# Nanobody Contacts on a Replication Protein, Residue by Residue

The target is a replication protein from Metabacillus, possibly a single domain of it.

Target sequence: MAKFKMVNTGFWRDPVVQEMAWEEKYFYLYLLTNPHATTDGSYQVSIEQISQKTRLSIEEVQALISRFSEHYQLISYNYETCEINVKKQGAYLQD

Starting nanobody, numbered sequentially along the chain: QVQLQESGGGLVQPGGSLRLSCAASGTISSASFLGWYRQAPGKERELVASINHRGKTRYAESVEGRFTISRDNVKNTLYLQMNSLKPEDTAMYYCRDFDTNSWGQGTQVTVSS

Folding the sequences together gives this model.
Amino acid sequence: MAKFKMVNTGFWRDPVVQEMAWEEKYFYLYLLTNPHATTDGSYQVSIEQISQKTRLSIEEVQALISRFSEHYQLISYNYETCEINVKKQGAYLQD
Amino acid sequence: QVQLQESGGGLVQPGGSLRLSCAASGTISSASFLGWYRQAPGKERELVASINHRGKTRYAESVEGRFTISRDNVKNTLYLQMNSLKPEDTAMYYCRDFDTNSWGQGTQVTVSS
Repeated sequence: MAKFKMVNTGFWRDPVVQEMAWEEKYFYLYLLTNPHATTDGSYQVSIEQISQKTRLSIEEVQALISRFSEHYQLISYNYETCEINVKKQGAYLQD
Repeated sequence: QVQLQESGGGLVQPGGSLRLSCAASGTISSASFLGWYRQAPGKERELVASINHRGKTRYAESVEGRFTISRDNVKNTLYLQMNSLKPEDTAMYYCRDFDTNSWGQGTQVTVSS
């Protein structure tokens, strides 16, 4: 079974990524590459699942979601359905 | 814990200017991730402007070119310069520290002739 995703090296050259702190880059790569990630960028993941897998606290994950949805405008997250949409996933990932 | 307090709101005519301030009781450092939100009556609170730890700013489309966010790390204060104010800018304005999820109590801005 193929258990990998290819990430375009252009990720590190993206000006938006370059303005991020290290924990923001870590969080973004997690959202792009975790086993639940889909080709269209939409998938279900709870705050608790993200916290457990990244070792970030619940509060840190919530802060990162706010930064990414509101400041960076790279994701949207629905707390009622636990659905995330990662808006630029196709720019960095290859099948 | 960071405590935040806004000031500088008031009543102003369309086309006027106001400068909002947000004073912090804790430290606002160059690493702080800060923002200004507003909430008009009957609407959800929306992000107006934000500044990240590296000083990169972003603005809501409705205010771009008219509002400027800045911070003074010596005075431990976040600012919002609001120019060319319109009636639709009428709202309660809040500052937020994204790192601690701390909010101020708000300052009212009312734009009417």

Structures and binding changes alike are computed, judged by a structure prediction model's own confidence in the interface, and none was measured in a lab.

## Position 33 and the CDR2 loop

The first step makes one substitution, F33I. F33 lies in the binder's CDR1, where its aromatic ring packs against R67, H71 and Y72 of the target. Isoleucine is also hydrophobic, but it is branched and has no ring. The variant is a far poorer predicted binder, so the parent sequence stays as it was. The model no longer settles on a clear placement for the binder, which leaves no new contacts to read. A likely reason is the loss of the flat aromatic surface that faced the target's H71 and Y72.

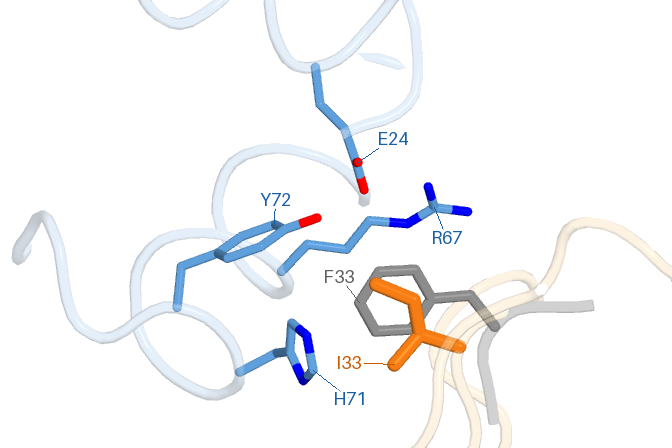
Close-up of F33I, with the old side chain in gray, the new one in orange and target residues E24, R67, H71 and Y72 in blue. The close-ups each come from a single predicted structure, whose polar contacts are dashed; some don't hold up in repeat predictions, and the text doesn't count them.

The next step makes two substitutions in CDR2, N52S and K56V. N52 hydrogen-bonds to the backbone of the target's E19 and to Y72, and it packs on H71. K56 packs on E19. The pair is predicted to improve binding by a plain margin, and the parent sequence now carries S52 and V56. S52 keeps only the packing on H71, while V56 still packs on E19. Elsewhere, the backbone of the binder's A31 gains a hydrogen bond to R67, H53 gains one to E24, and F98 shifts its packing from R67 toward E70. In exchange, R96 loses its salt bridge with E70, and Y37 loses its packing there. The new contacts may outweigh the lost ones, but the two substitutions came together and neither can be given the credit.

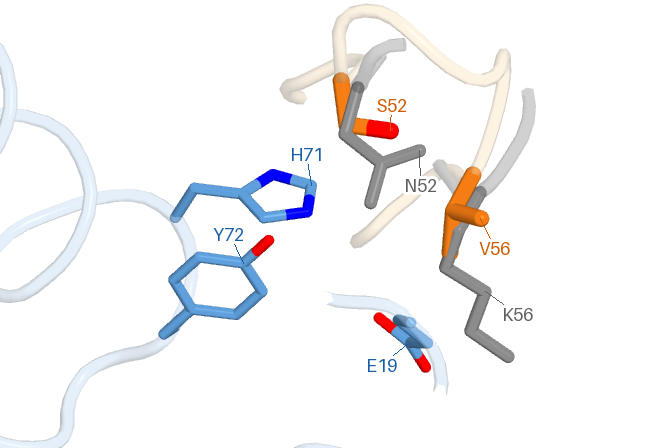
Close-up of N52S and K56V, with target residues E19, H71 and Y72.

## CDR3 beside R67 and E70

This step pairs R54W in CDR2 with F98T in CDR3. In the parent sequence, R54 makes only marginal contact with the target, near Q18, E19, M20 and A21. F98 does more, packing on S66, E70 and H71. Predicted affinity falls sharply, and both substitutions are dropped. With no reliable placement of the variant, its contacts cannot be described. Threonine is smaller and more polar than phenylalanine, so lost hydrophobic packing at position 98 may contribute, though the bulky tryptophan could equally be at fault.

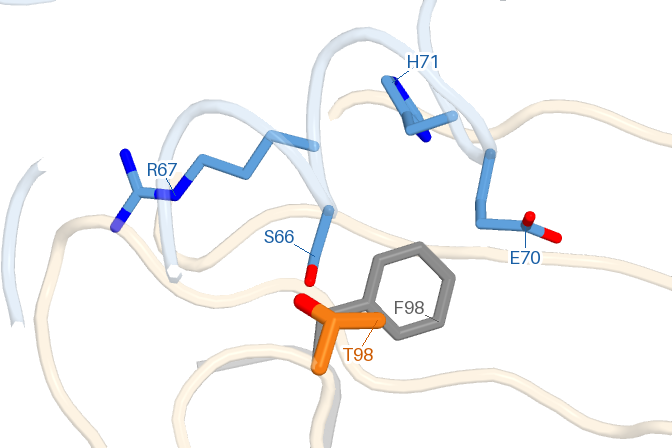
Close-up of F98T, laid onto the earlier design's pose, with target residues S66, R67, E70 and H71.

D99N is tried next, alone. D99 is a CDR3 residue that forms a salt bridge with the target's R67 and packs on A63. Asparagine is nearly the same size as aspartate but carries no charge, so this is a clean test of the charge itself. The substitution is predicted to be strongly deleterious, and D99 stays. The model loses its clear view of how the two proteins meet. Because so little else changes, the missing negative charge opposite R67 is the likely cause.

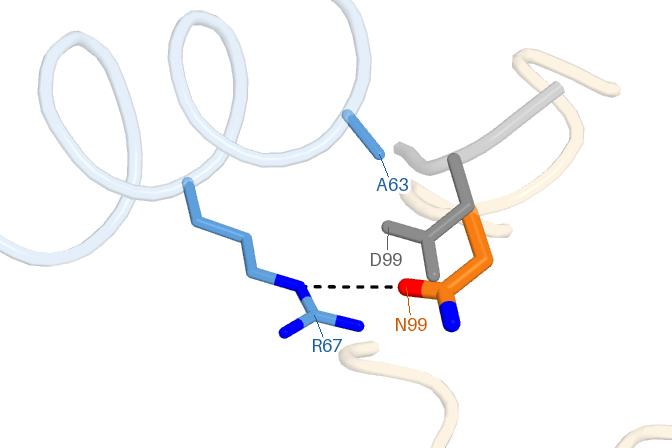
Close-up of D99N, with target residues A63 and R67.

## Around H71

Two leucines come in together, F33L and S52L. In the parent sequence, F33 packs on E24, R67, H71 and Y72 of the target, and S52 packs on H71. The double variant is a much poorer predicted binder, and the parent sequence is kept. Again no dependable arrangement emerges. Leucine, like isoleucine, lacks an aromatic ring, which may explain part of the fall, but the contribution of S52L can't be separated out.

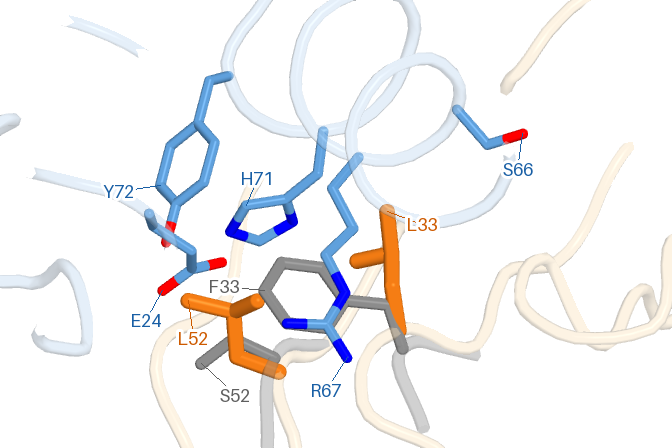
Close-up of F33L and S52L, laid onto the earlier design's pose, with target residues E24, S66, R67, H71 and Y72.

The following step combines F33Y with S50R. Tyrosine preserves the ring at position 33 and adds a hydroxyl. S50, in CDR2, is a small residue that hydrogen-bonds to the target's H71 and packs on it, and arginine there is long and positively charged. The pair is predicted to impair binding severely, so neither is carried forward. The interface cannot be placed with any certainty. Arginine's size or charge may be unwelcome beside H71, but the added hydroxyl at position 33 remains a second suspect.

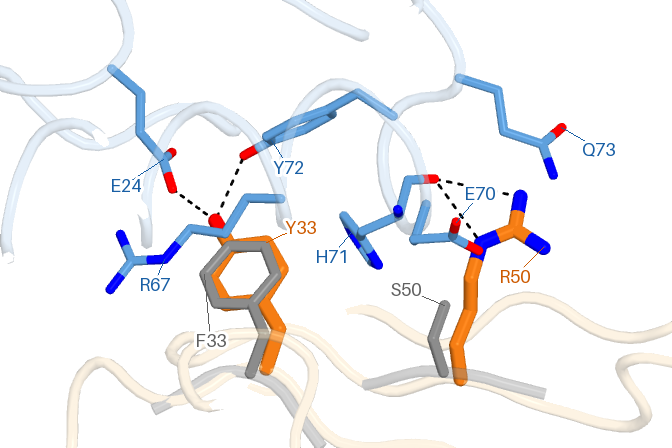
Close-up of F33Y and S50R, with target residues E24, R67, E70, H71, Y72 and Q73.

## Between E70 and E19

F98L returns to CDR3 with a single substitution. F98 packs on the target's S66, E70 and H71. Leucine is hydrophobic too, but smaller and not aromatic. This variant is a better predicted binder by a plain margin, and L98 joins the parent sequence. L98 packs on E70, its backbone hydrogen-bonds to S66, and the salt bridge between the binder's R96 and the target's E70 is present again. A less bulky side chain may suit this spot better, and since the substitution was made alone, the gain belongs to it.

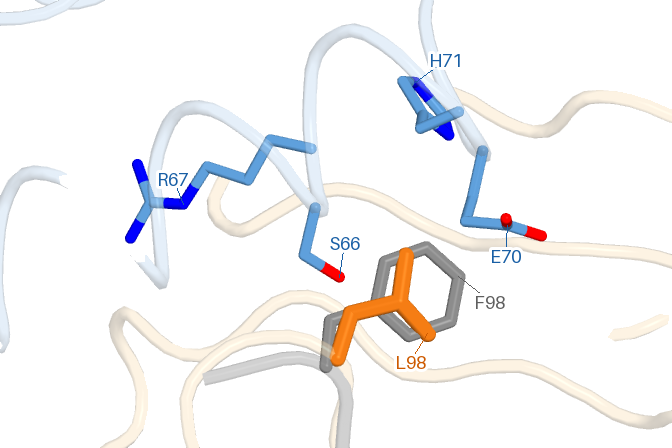
Close-up of F98L, with target residues S66, R67, E70 and H71.

Attention moves back to CDR2 with S52K and H53Y. S52 packs on the target's H71, while H53 hydrogen-bonds to E24. The pair is predicted to be highly deleterious, and the parent sequence is unchanged. K52 does find partners, hydrogen-bonding to the backbone of E19 and to Y72, whereas Y53 holds no lasting contact. The contacts gained at position 52 don't account for so large a fall, and the two substitutions can't be told apart. More hydrogen bonds do not guarantee a better prediction.

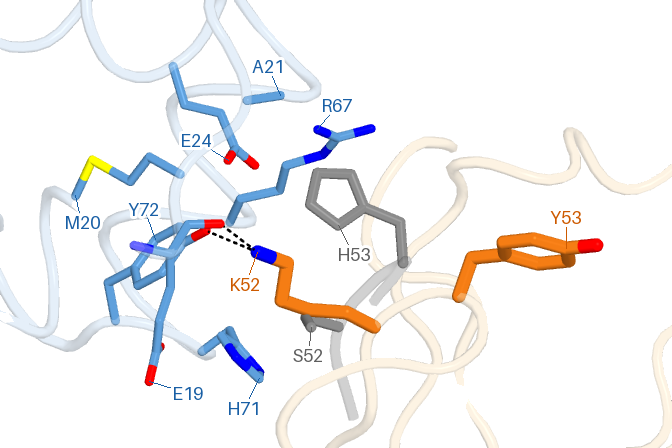
Close-up of S52K and H53Y, with target residues E19, M20, A21, E24, R67, H71 and Y72.

S50H is examined alone. S50 both hydrogen-bonds to and packs on the target's H71. Predicted affinity drops by a large amount, and serine is retained. Yet H50 packs on E70 and H71 and hydrogen-bonds to the backbone of E70, while the neighboring H53 and R54 pick up contacts with E24, Q18 and E19. The contact list looks richer, so it doesn't explain the result. Histidine's larger size, in a place that held a small serine, is a possible reason.

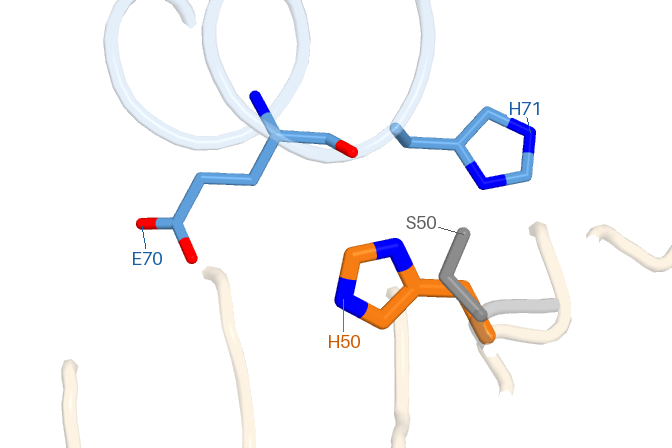
Close-up of S50H, with target residues E70 and H71.

S52M, also made alone, swaps the small polar serine that packs on H71 for a long hydrophobic side chain. It is a far poorer predicted binder, and S52 remains. The model offers no trustworthy position for the variant. Methionine's extra bulk beside H71 is the likeliest problem.

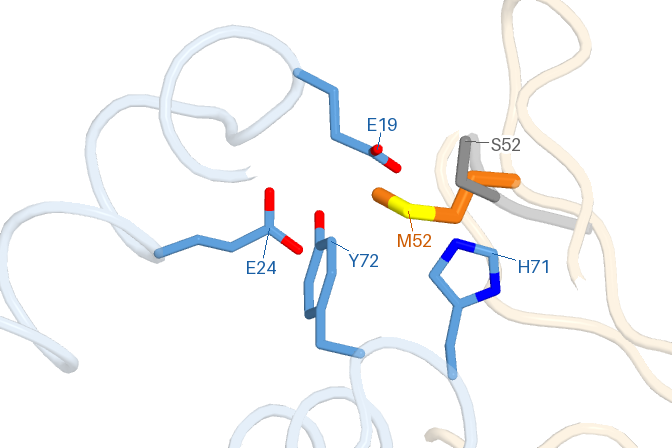
Close-up of S52M, laid onto the earlier design's pose, with target residues E19, E24, H71 and Y72.

In CDR3, R96Y replaces the arginine that forms a salt bridge with the target's E70. Tyrosine is large and can hydrogen-bond, but it is uncharged. The substitution is predicted to weaken binding greatly, and R96 is kept. No well-defined interface remains to inspect. The probable reason is that tyrosine cannot replace a positive charge facing the negative E70.

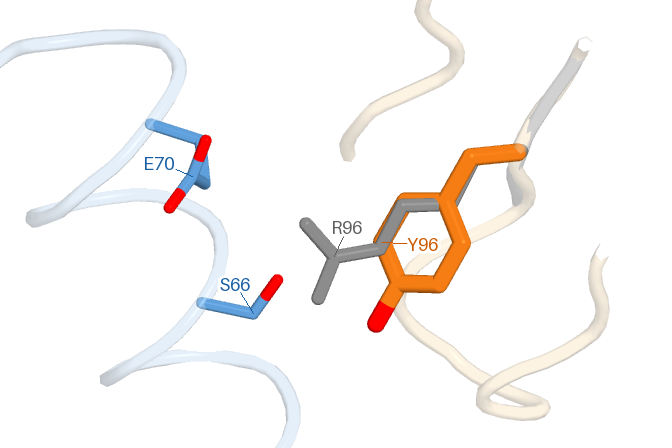
Close-up of R96Y, laid onto the earlier design's pose, with target residues S66 and E70.

Two neighboring CDR2 side chains are then removed at once, H53G and R54G. H53 hydrogen-bonds to the target's E24, and R54 to the backbone of E19. The pair is predicted to be neutral, and the parent sequence keeps H53 and R54. Neither glycine makes a steady contact, although the binder's F33 now packs on E24 as well. The two lost hydrogen bonds seem to add little to the prediction, perhaps because both side chains are flexible and polar.

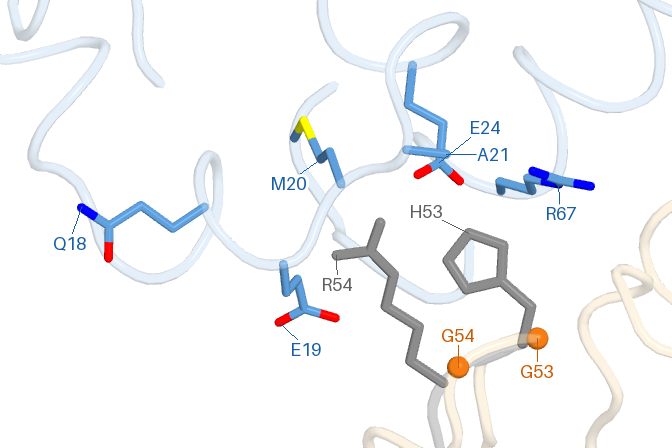
Close-up of R54G and H53G, with target residues Q18, E19, M20, A21, E24 and R67.

## CDR2 with CDR3, and CDR1 again

S52D and L98F are tested together. S52 packs on H71. L98 packs on E70 and bonds to S66 through its backbone, and the second substitution restores the phenylalanine of the starting design. The result is a large predicted loss, and both are set aside. D52 and F98 make only slight contact with the target, and the binder's R58 loses its salt bridge with E19. Phenylalanine was workable beside S52 earlier, so the added negative charge at position 52 probably bears some of the blame.

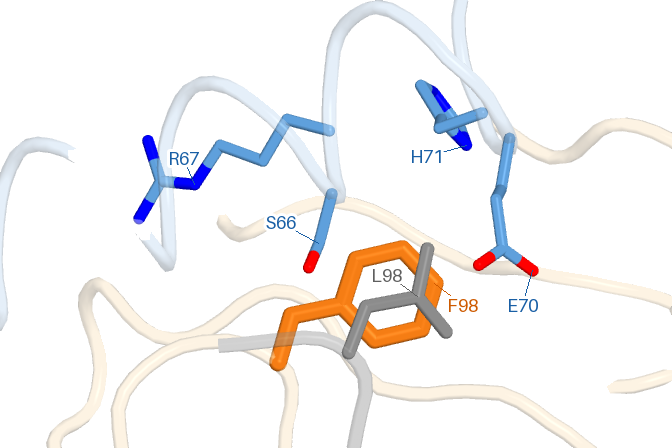
Close-up of L98F, with target residues S66, R67, E70 and H71.

S50Q puts a longer polar side chain where S50 bonds to and packs on the target's H71. Made alone, it is predicted to impair binding severely, so serine stays. The variant has no convincing placement. Glutamine can still hydrogen-bond, which points to its length as the likely difficulty.

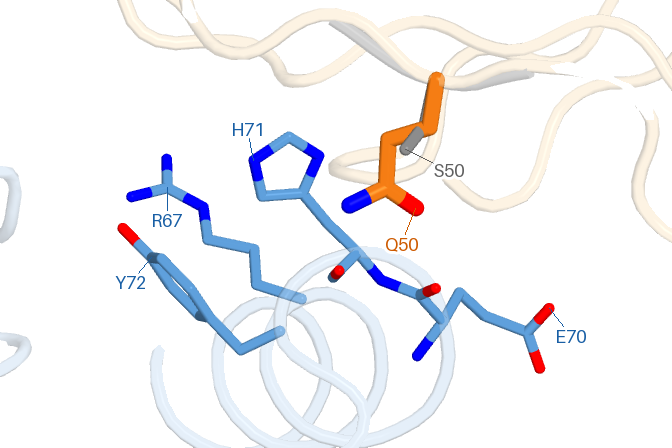
Close-up of S50Q, laid onto the earlier design's pose, with target residues R67, E70, H71 and Y72.

F33M is combined with R54N. F33 packs on R67, H71 and Y72, and R54 hydrogen-bonds to the backbone of E19. The double variant is a much poorer predicted binder, and the parent sequence holds. M33 packs on the same three target residues, while N54 scarcely meets E19. Since R54 could become glycine alongside H53G without a predicted loss, F33M is the stronger suspect, and its missing aromatic ring is the plausible reason.

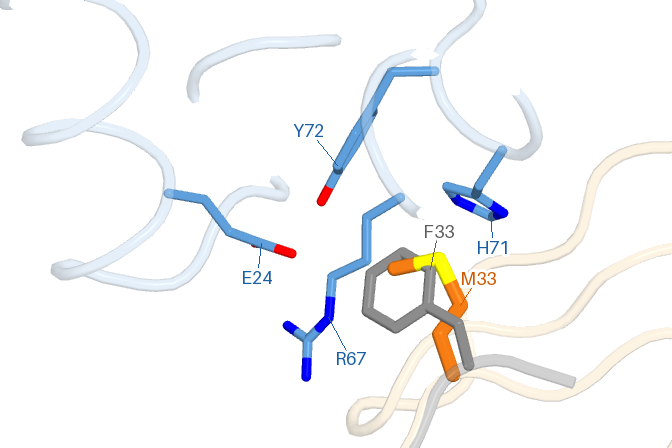
Close-up of F33M, with target residues E24, R67, H71 and Y72.

V56P and D99Y come next. V56 packs on the target's E19, and D99 packs on A63 and forms the salt bridge with R67. Predicted affinity falls steeply, and neither substitution is kept. P56 still packs on E19, but Y99 only grazes E23, A63 and R67. The backbone hydrogen bonds from the binder's A31 and L98 disappear too. Losing the negative charge at position 99 is a likely contributor, while the effect of proline stays unresolved.

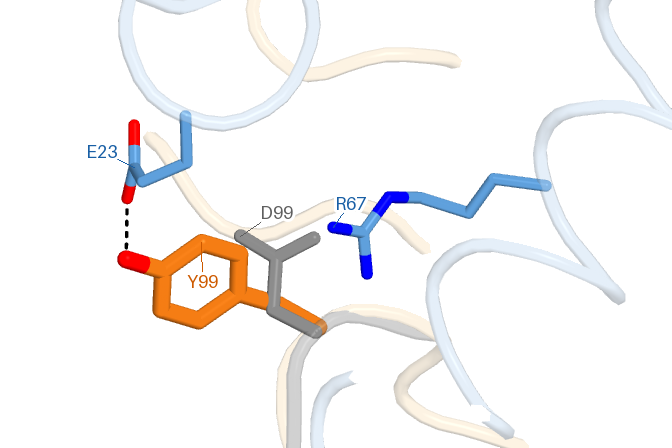
Close-up of D99Y, with the old binder laid onto the new pose and target residues E23 and R67.

Another pair is F33S with S52N. F33 packs on R67, H71 and Y72, and S52 on H71. The second substitution restores the starting asparagine. Together they are strongly deleterious by prediction, and the parent sequence stands. N52 packs on H71 and bonds to Y72, but S33 reaches only R67, and the binder's R54 comes close to the like-charged K25 of the target. Serine is probably too small and polar to replace the phenylalanine.

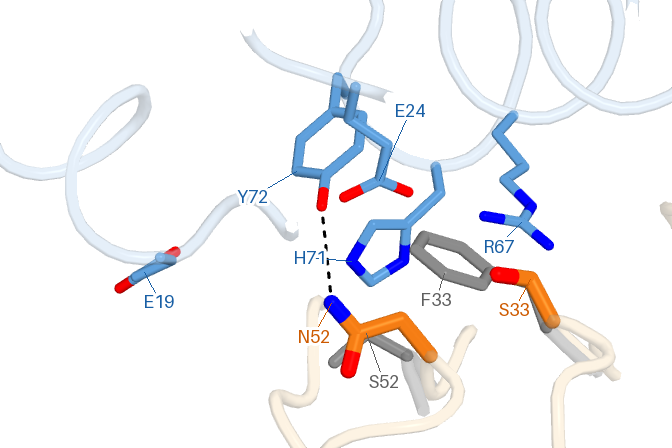
Close-up of F33S and S52N, with target residues E19, E24, R67, H71 and Y72.

## The best predicted design

The best sequence is the parent that stands after this last step. It differs from the start by N52S, K56V and F98L, and it is a far better predicted binder than the starting design.

Final sequence: QVQLQESGGGLVQPGGSLRLSCAASGTISSASFLGWYRQAPGKERELVASISHRGVTRYAESVEGRFTISRDNVKNTLYLQMNSLKPEDTAMYYCRDLDTNSWGQGTQVTVSS

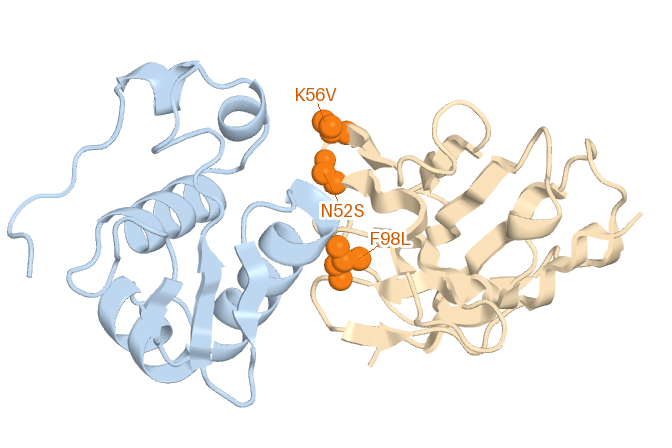
The whole final complex, with the target in pale blue, the binder in pale orange and the side chains that differ from the start as orange spheres.

## What this target wants from a binder

The predictions favor phenylalanine at position 33, packed against the target's R67, H71 and Y72. Isoleucine alone brings a large predicted loss, and leucine, methionine and serine do no better in pairs. Tyrosine was tried only beside S50R, so it remains an open question.

Close to H71, the predictions favor small serines. At position 50, histidine and glutamine each fail alone, and arginine fails in a pair. At position 52, methionine fails alone. Leucine, lysine and aspartate appear only in losing pairs, and asparagine served in the starting design. Extra contacts from a larger side chain should not be taken as evidence of a better fit.

Charge matters in CDR3. The predictions favor a negative D99 opposite R67 and a positive R96 opposite E70, and neutral replacements at either position cost a great deal. Between them, position 98 favors leucine, with phenylalanine workable but predicted to be poorer.

The rim near E19 and E24 is less demanding. H53 and R54 can both become glycine with little predicted change, though that doesn't make every larger residue there safe. Valine at position 56 is part of a favorable pair, but its own share is unknown. Y37 and R58 also touch the target and were never varied, so keeping them is the cautious choice.